Designing a Minibinder Against a Tetratricopeptide Repeat Protein

An arginine on the target, a tetratricopeptide repeat protein, pairs with three acidic side chains of the starting 68-residue minibinder. Structures and outcomes here are all computed, by comparing predicted interfaces, and none is measured.

Target sequence: MAAKPLPPEIAEAFQAHTLRARTAWKAGDIAAAEADYLAAWALLPEPKLAYDRAQSMTGGLVKFFRDTHQPAKARPWLERMREAYGPADGTGHVEFMAATVDHEAGDLDAAYRGFHAQYQRFKKRPFEGEDPKYLAFYLKRASGG

Starting binder: MESFAERLRKAIEKHKDEIEPEDYKNMLKYVKEYGDGDPEAIFFLKRFADQYFFEDIIELIREIEESR

Predicted starting complex, target first:
Amino acid sequence: MAAKPLPPEIAEAFQAHTLRARTAWKAGDIAAAEADYLAAWALLPEPKLAYDRAQSMTGGLVKFFRDTHQPAKARPWLERMREAYGPADGTGHVEFMAATVDHEAGDLDAAYRGFHAQYQRFKKRPFEGEDPKYLAFYLKRASGG
Amino acid sequence: MESFAERLRKAIEKHKDEIEPEDYKNMLKYVKEYGDGDPEAIFFLKRFADQYFFEDIIELIREIEESR
């Protein structure tokens, strides 16, 4: 079933929460950012995965928890992200994100395996626009063994 | 008559002040690649839409994905 847009009134409230979350994150208020992201998630009607915002929200929360140094909190959202993207994920985006979470959690063997699979398919392309440490880690490991 | 690539570029430019400079540069690069005929570029643009939650960009990517 194709993902569907939110009803307009829910979409307005959702956008208000995600804007507040981004503002709080930029100000360094991680707890407030988390609360507003979760409030946006709570606005999604059931079943949440029927909506296009579920896919975006799961990916955004993985990135949020990863980039605020909370990889353990990112992992449940990564599992939701896998479910939201489903088998139709042709880019390997979920797998790339999983490798970055593994890296931040210190699971470097798993991170390397994930990045290697992405590099075999797409070369540097998935790494473009990401923190340069991920490509550097991969290339160092790939070249030195 | 406006192409998806033109609509994406305008939406990204509207949000410029909310986007980290390196992300902005990469988003515009992927839009250009998409407009030049690389449909895979939309997949890489989508990860930024996930990060920033720009509603107009998310909906536009959905339209592109459904229009193929």
């Amino acid at each position: 079933m194709a993902a569907k847009p939110l009803p307009p009134e829910i979409a307005e409230a959702f956008q208000a929460h995600t804007l507040r979350a981004r503002t709080a994150w930029k100000a360094g208020d991680i707890a407030a950012a988390e609360a507003d992201y979760l409030a946006a998630w709570a606005l999604l009607p059931e079943p949440k995965l029927a909506y296009d915002r579920a896919q975006s929200m799961t990916g955004g929360l993985v990135k949020f928890f990863r980039d605020t140094h909370q990889p353990a909190k990112a992992r449940p959202w990564l599992e939701r992200m896998r479910e939201a993207y489903g088998p139709a994920d042709g880019t390997g985006h979920v797998e790339f994100m999983a490798a970055t979470v593994d890296h931040e959690a210190g699971d470097l063997d798993a991170a390397y395996r994930g990045f290697h699979a992405q590099y075999q398919r797409f070369k540097k392309r998935p790494f473009e626009g990401e923190d340069p440490k991920y490509l550097a880690f991969y290339l160092k490991r790939a070249s030195g063994g | 008559m406006e192409s998806f690539a033109e609509r994406l570029r305008k939406a990204i430019e509207k949000h410029k002040d909310e986007i980290e400079p390196e992300d902005y540069k990469n988003m515009l690069k992927y839009v250009k690649e998409y407009g030049d005929g690389d449909p895979e570029a939309i997949f890489f643009l989508k990860r930024f839409a996930d990060q920033y939650f720009f509603e107009d960009i998310i909906e536009l990517i959905r339209e592109i994905e459904e229009s193929r």

That arginine is the target's Arg125. Each variant is compared with the template, the best design so far. Changed residues always belong to the binder, and their contact partners to the target.

1. Would you expect changing aspartate 38 to glutamate, arginine 47 to glutamate and glutamate 59 to aspartate to destabilise the complex? Yes, it is likely much less stable. In the template, loop residue Asp38 pairs with Arg125, and Glu59 in helix 4 with Arg53. Arg47 in helix 3 packs against His93 and Pro126, hydrogen-bonds to target backbone and pairs with Glu130. The variant cannot be placed reliably, but reversing the charge beside Glu130 is a plausible cause.

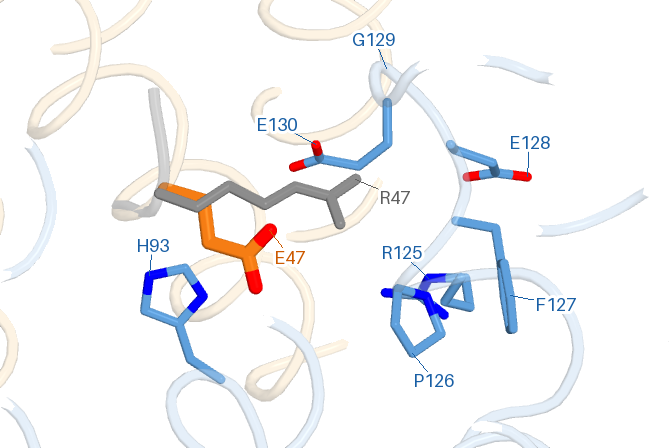
Arginine 47 to glutamate near His93, Pro126 and Glu130, with the old side chain gray, the new one orange and target residues blue. Dashes in these pictures mark polar contacts in a single prediction; a bond that most other predictions lack is treated as absent in the text.

2. Can changing tyrosine 30 to alanine, glutamate 55 to lysine and isoleucine 58 to phenylalanine be regarded as beneficial? No, it is predicted to be very detrimental. Tyr30 in helix 2 only grazes the target, while Glu55 and Ile58 in helix 4 both lie against Arg53. No dependable pose emerges, though replacing a salt bridge with two facing positive charges could contribute.

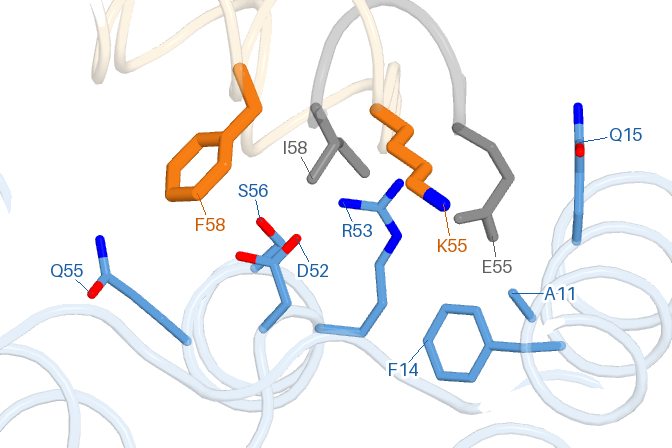
Glutamate 55 to lysine and isoleucine 58 to phenylalanine, near Gln15, Asp52 and Arg53.

3. What is your best estimate for changing lysine 29 to glutamate, glutamate 40 to phenylalanine and tyrosine 52 to methionine? Binding weakens greatly, by this estimate. The template's Lys29 in helix 2 pairs with Glu128. In helix 3, Glu40 pairs with Arg125, and the backbone of Tyr52 hydrogen-bonds to Arg22. The new arrangement is uncertain, but the side chains needed for two salt bridges are gone.

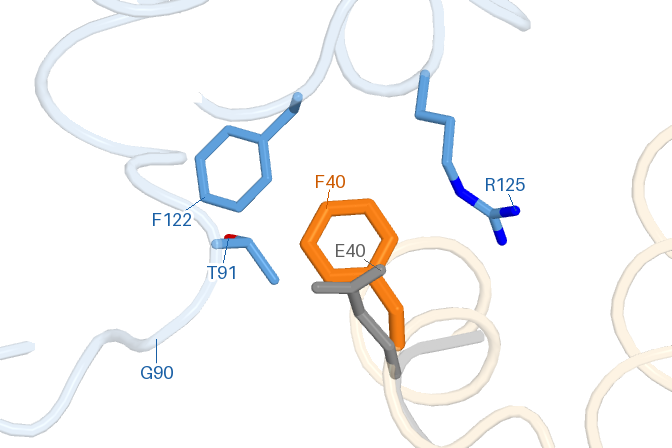
Glutamate 40 to phenylalanine, beside Phe122 and Arg125.

4. Does changing glutamate 33 to leucine and phenylalanine 48 to valine hurt binding? No, predicted binding is essentially unchanged. Position 33 in helix 2 gives up its salt bridge to Arg125, and position 48 in helix 3 leaves Gly129. Both contacts seem dispensable here, perhaps helped by the binder's Phe53 newly reaching Phe14.

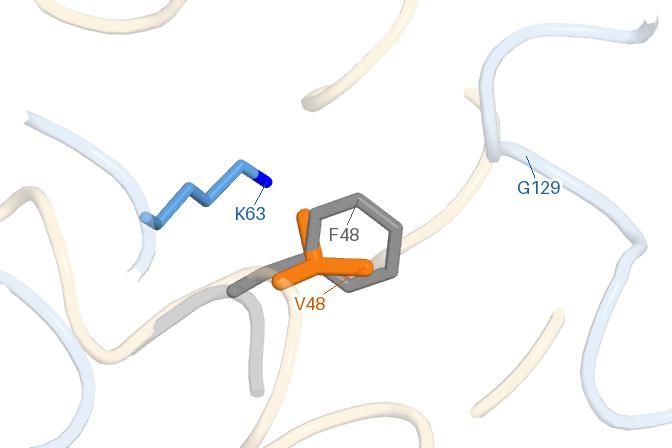
Phenylalanine 48 to valine, near Lys63 and Gly129.

5. Does changing aspartate 38 to tryptophan, phenylalanine 44 to aspartate and arginine 47 to asparagine strengthen or weaken the complex? It weakens it sharply in the model. Phe44 in helix 3 normally rests on Phe122, Arg125 and Pro126, a largely nonpolar surface ill suited to aspartate. The charges at 38 and 47 disappear too, and without a trustworthy pose the effects cannot be separated.

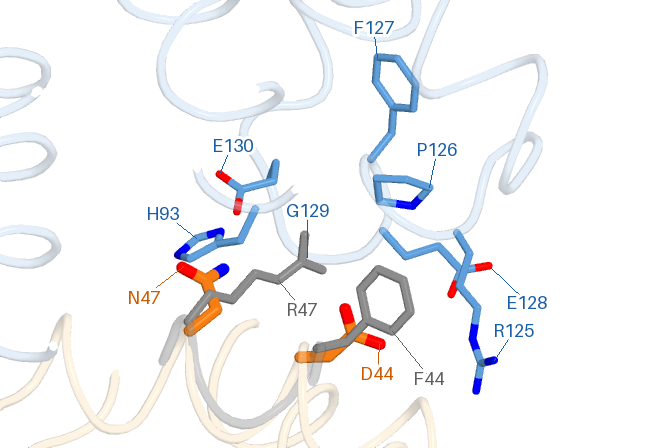
Arginine 47 to asparagine and phenylalanine 44 to aspartate, laid onto the template's pose near His93, Arg125 and Pro126.

6. Is a variant changing phenylalanine 48 to tryptophan and glutamate 59 to glutamine worse at binding than the template? No, they are predicted to be comparable. The larger ring keeps Gly129 and reaches Glu130, while Gln59 loses the salt bridge to Arg53. With valine also tolerated, size seems to matter little at 48.

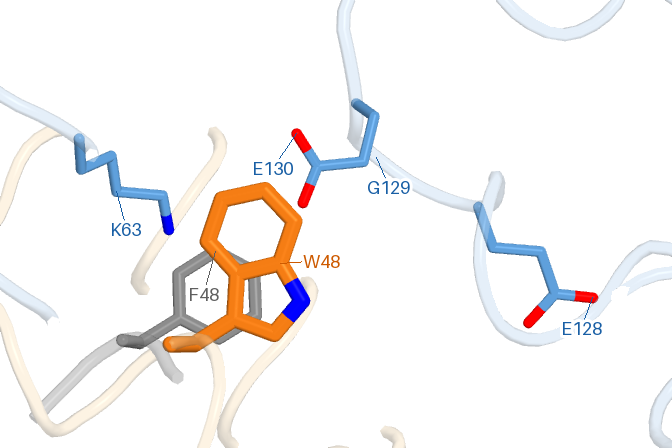
Phenylalanine 48 to tryptophan, beside Gly129 and Glu130.

7. Would you expect changing arginine 47 to phenylalanine and glutamate 55 to arginine to destabilise the complex? Yes, it is likely destabilised. No convincing pose is found. Phenylalanine cannot make the side-chain hydrogen bonds or salt bridge of Arg47, and Arg55 would face the positive Arg53, so either could be responsible.

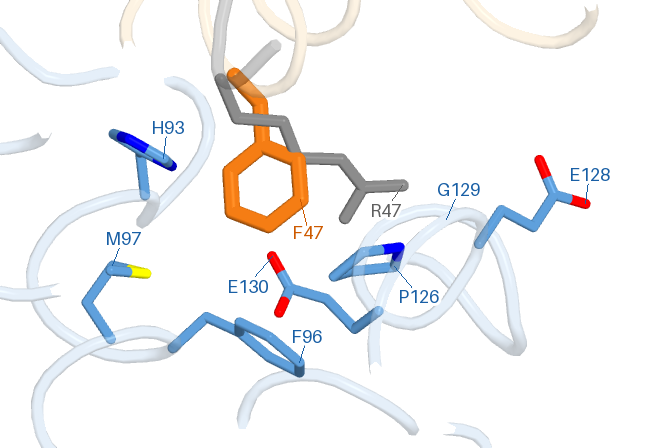
Arginine 47 to phenylalanine, near His93, Pro126 and Glu130.

8. Can changing asparagine 26 to tyrosine and glutamate 55 to alanine be regarded as beneficial? Yes, the prediction improves, and this becomes the template. Asn26 in helix 2 hardly reaches Gly129, whereas tyrosine lies against both Glu128 and Gly129. Ala55 gives up the salt bridge to Arg53, and the binder's Ile58 gains contact with Asp52. Position 55 apparently needs no acid, although both variants with a base there fare poorly.

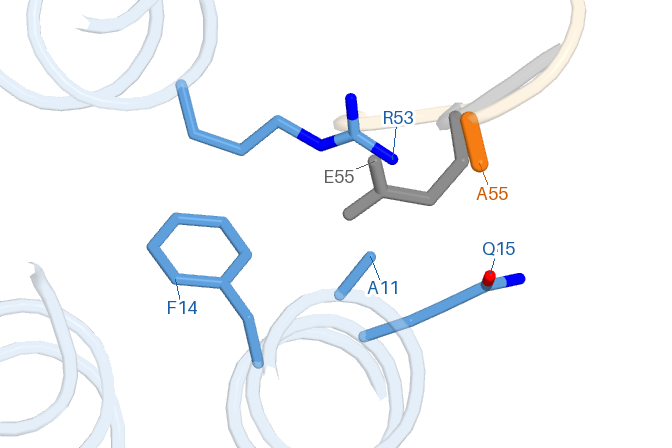
Glutamate 55 to alanine, near Gln15 and Arg53.

9. What is your best estimate for changing lysine 29 to arginine, tyrosine 34 to histidine and phenylalanine 43 to isoleucine? Binding strengthens greatly, by this estimate, and all three changes carry forward. The binder shifts, and position 43 in helix 3 moves from Thr91 to His93 and Pro126. Arg29 loses the salt bridge to Glu128, and position 34 in helix 2 has no lasting contact before or after. The smaller, branched isoleucine may seat its helix better, but no variant isolates it.

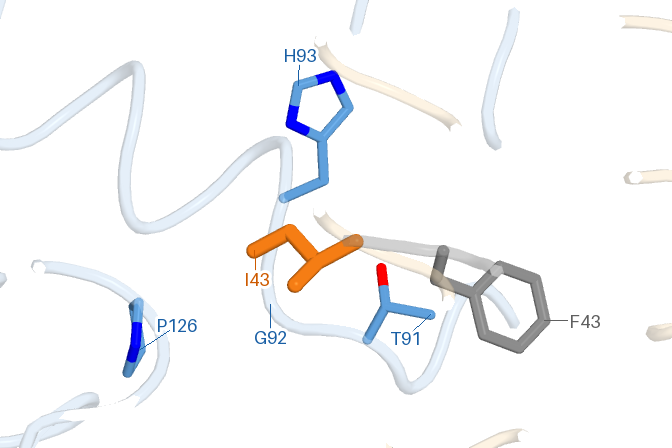
Phenylalanine 43 to isoleucine, among Thr91, His93 and Pro126.

10. Does changing aspartate 17 to proline, glutamate 18 to leucine and glutamate 40 to aspartate hurt binding? No, it is predicted to help, giving a new template. In helix 1, position 17 stays clear of the target and Leu18 loses a backbone hydrogen bond to Arg22. The shorter Asp40 keeps the salt bridge to Arg125 and packs against Phe122. As the pose shifts, the binder's Tyr26 and Arg29 engage Glu128, which may account for some of the gain.

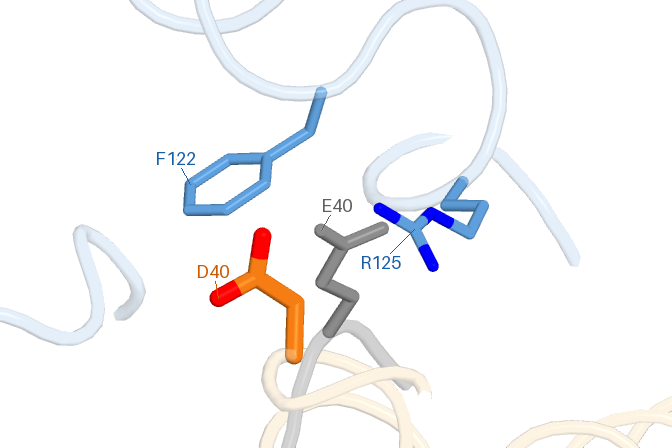
Glutamate 40 to aspartate, beside Phe122 and Arg125.

11. Does changing aspartate 23 to phenylalanine and lysine 46 to arginine strengthen or weaken the complex? It weakens it greatly in the model. Local contacts do not explain this: position 23 in helix 2 still brushes Gly129, and position 46 in helix 3 still hydrogen-bonds to Gln55. The cause may lie elsewhere, since the binder's Arg29 and Tyr30 release Glu128, and Tyr30 also leaves Arg125.

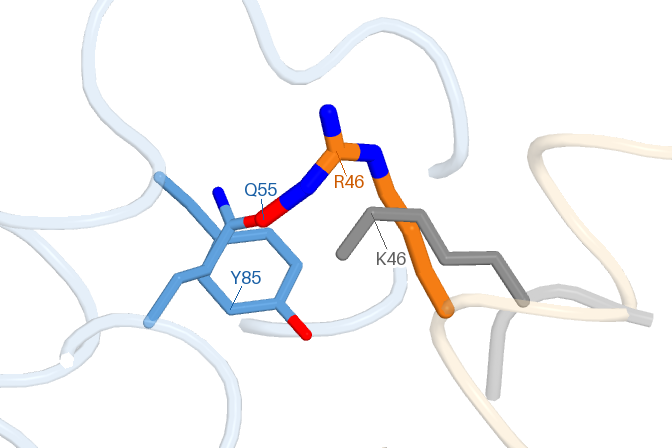
Lysine 46 to arginine, near Gln55 and Tyr85.

12. Is a variant changing aspartate 38 to phenylalanine, alanine 41 to valine and isoleucine 58 to methionine worse at binding? Yes, it is predicted to be far worse. Phe38 cannot form the salt bridge to Arg125, Val41 in helix 3 loses a faint contact with that arginine, and position 58 remains marginal. The binder shifts and its Arg29 and Tyr30 again disengage, suggesting a wider disturbance around Arg125.

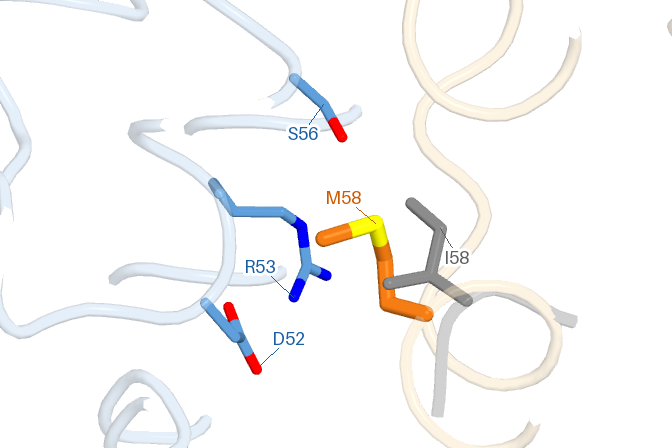
Isoleucine 58 to methionine, near Asp52, Arg53 and Ser56.

13. Would you expect changing glutamate 33 to proline, arginine 47 to glutamate and arginine 62 to lysine to destabilise the complex? Yes, likely by a wide margin. Arg47 in this template hydrogen-bonds to His93 and the backbone of Thr91; glutamate loses both bonds and approaches the like-charged Glu130. Pro33 drops the salt bridge to Arg125 and may distort its helix, while Lys62 in helix 4 no longer pairs with Asp52. The pose shifts, and any of the three could contribute.

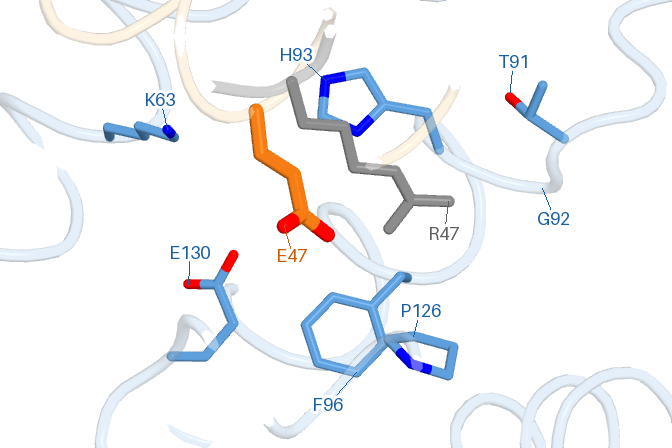
Arginine 47 to glutamate, near Thr91, His93 and Glu130.

14. Can changing leucine 18 to aspartate, aspartate 40 to methionine and glutamine 51 to aspartate be regarded as beneficial? No, it is predicted to be inconsequential, so the template stays. In a shifted pose, Asp18 touches Leu19, and Met40 trades its salt bridge for packing on Phe122, Arg125 and Pro126. Position 51 in helix 3 goes from resting on Lys63 to pairing with it. These gains may offset the losses, which include contacts with Glu128.

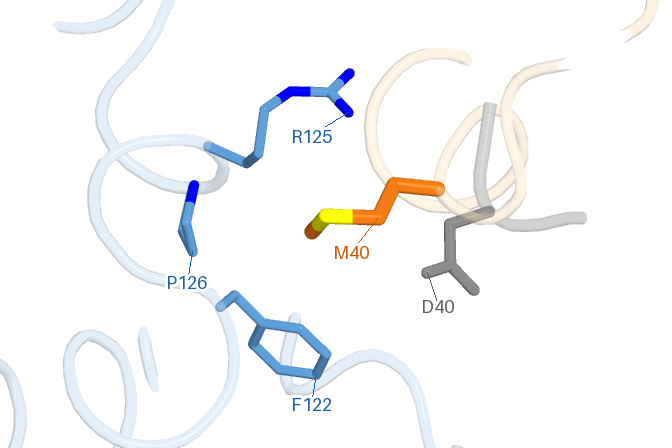
Aspartate 40 to methionine, against Phe122, Arg125 and Pro126.

15. What is your best estimate for changing glutamine 51 to aspartate and tyrosine 52 to glutamate? Binding weakens greatly, by this estimate, and no credible pose remains. Asp51 is tolerated in the previous variant, so suspicion falls on position 52. Tyrosine there packs against Arg22, and an opposite charge may be no substitute for its ring.

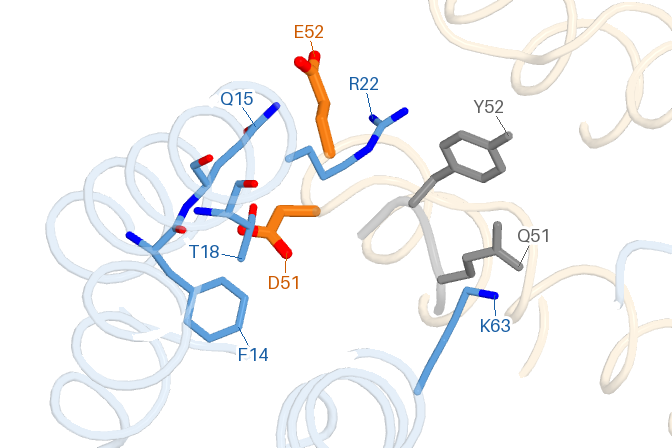
Glutamine 51 to aspartate and tyrosine 52 to glutamate, laid onto the template's pose near Arg22 and Lys63.

16. Does changing phenylalanine 44 to tryptophan, arginine 47 to alanine and glutamate 59 to glutamine hurt binding? Yes, it is predicted to hurt. Trp44 keeps the old contacts and adds Gly92 and His93, and Gln59 removes a like charge near Asp52. However, Ala47 loses both hydrogen bonds, and the binder's Lys46 and Arg62 lose their polar links. Extra packing apparently does not compensate.

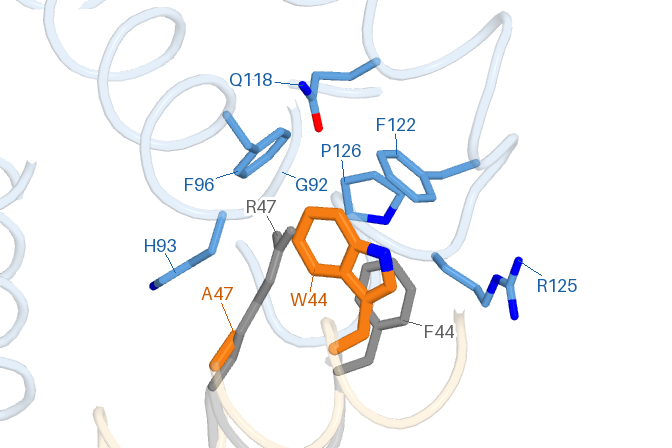
Phenylalanine 44 to tryptophan and arginine 47 to alanine, near His93, Phe122 and Pro126.

17. Does changing glutamate 33 to alanine, phenylalanine 44 to leucine and aspartate 50 to glycine strengthen or weaken the complex? It weakens it greatly in the model. Leu44 keeps only Arg125, losing Phe122 and Pro126. Gly50 loses the hydrogen bond to Ser56 and may loosen helix 3. Ala33 loses its salt bridge, but that loss is tolerated in variant 4, making the other two changes likelier causes.

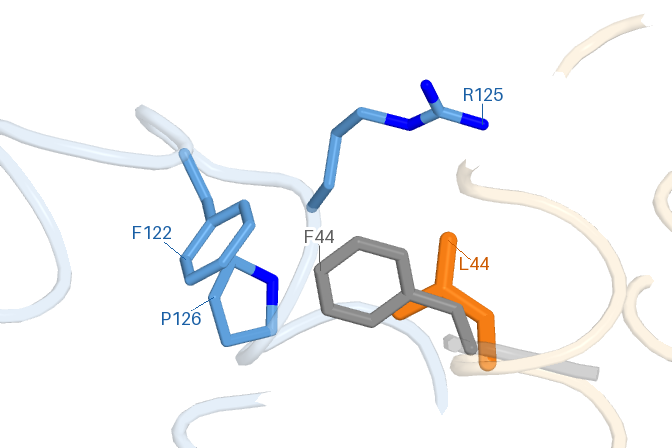
Phenylalanine 44 to leucine, near Phe122, Arg125 and Pro126.

18. Is a variant changing alanine 41 to tryptophan, isoleucine 43 to phenylalanine and phenylalanine 48 to aspartate worse at binding? Yes, it is predicted to be far worse, with no reliable pose. Tryptophan may crowd Arg125, and Phe43 replaces an isoleucine now resting on Thr91 and Phe122. Asp48 would swap the ring at Gly129 for a negative charge beside the target's Glu128 and Glu130.

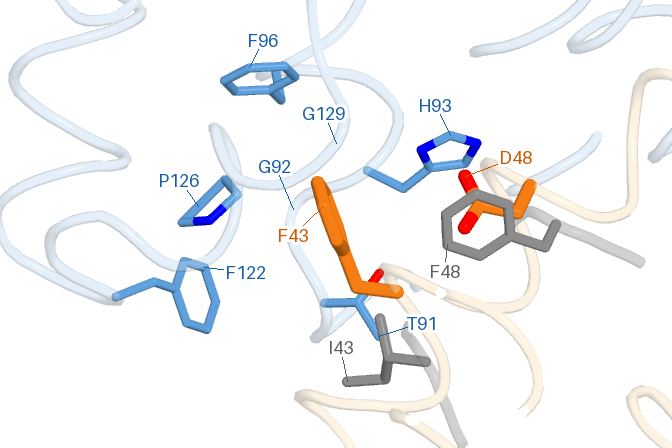
Isoleucine 43 to phenylalanine and phenylalanine 48 to aspartate, near Thr91, Phe122 and Gly129.

The best design overall is variant 10, which combines the changes from variants 8, 9 and 10. Its interface is predicted with confidence, and it is expected to bind far better than the starting design.

Final binder: MESFAERLRKAIEKHKPLIEPEDYKYMLRYVKEHGDGDPDAIIFLKRFADQYFFADIIELIREIEESR

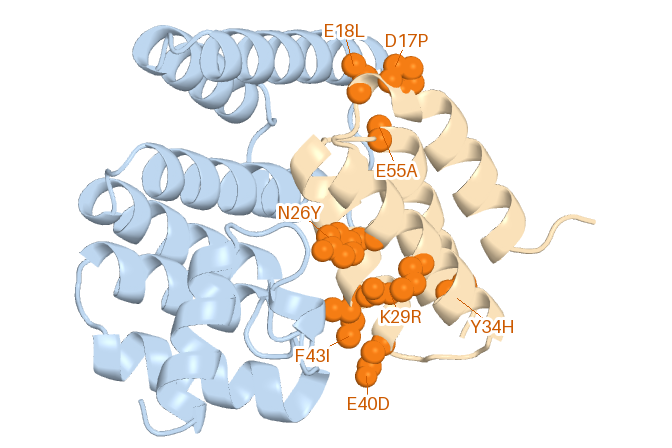
The final complex, with the target pale blue, the binder pale orange and side chains that differ from the start as orange spheres.

The predictions favor an interface built on binder helix 3, though changes made in groups leave individual roles uncertain. They favor isoleucine at 43 and phenylalanine at 44 against the target's Phe122 and its neighbours, arginine at 47 bonding to Thr91 and His93, and aspartate at 50 bonding to Ser56. Tyrosine at 52 covers Arg22, and the binder's Phe53, never varied, rests among Phe14, Thr18, Tyr37 and Met57. The target's Arg125 is best served by aspartate at 38, with the acids at 33 and 40 more replaceable, while its Glu128 takes tyrosines at 26 and 30 and arginine at 29. The predictions argue against replacing binder Asp38, Phe44, Arg47 or Tyr52, against added bulk at 41, against acids at 29, 47 or 48 near the target's glutamates, and against a base at 55 facing Arg53.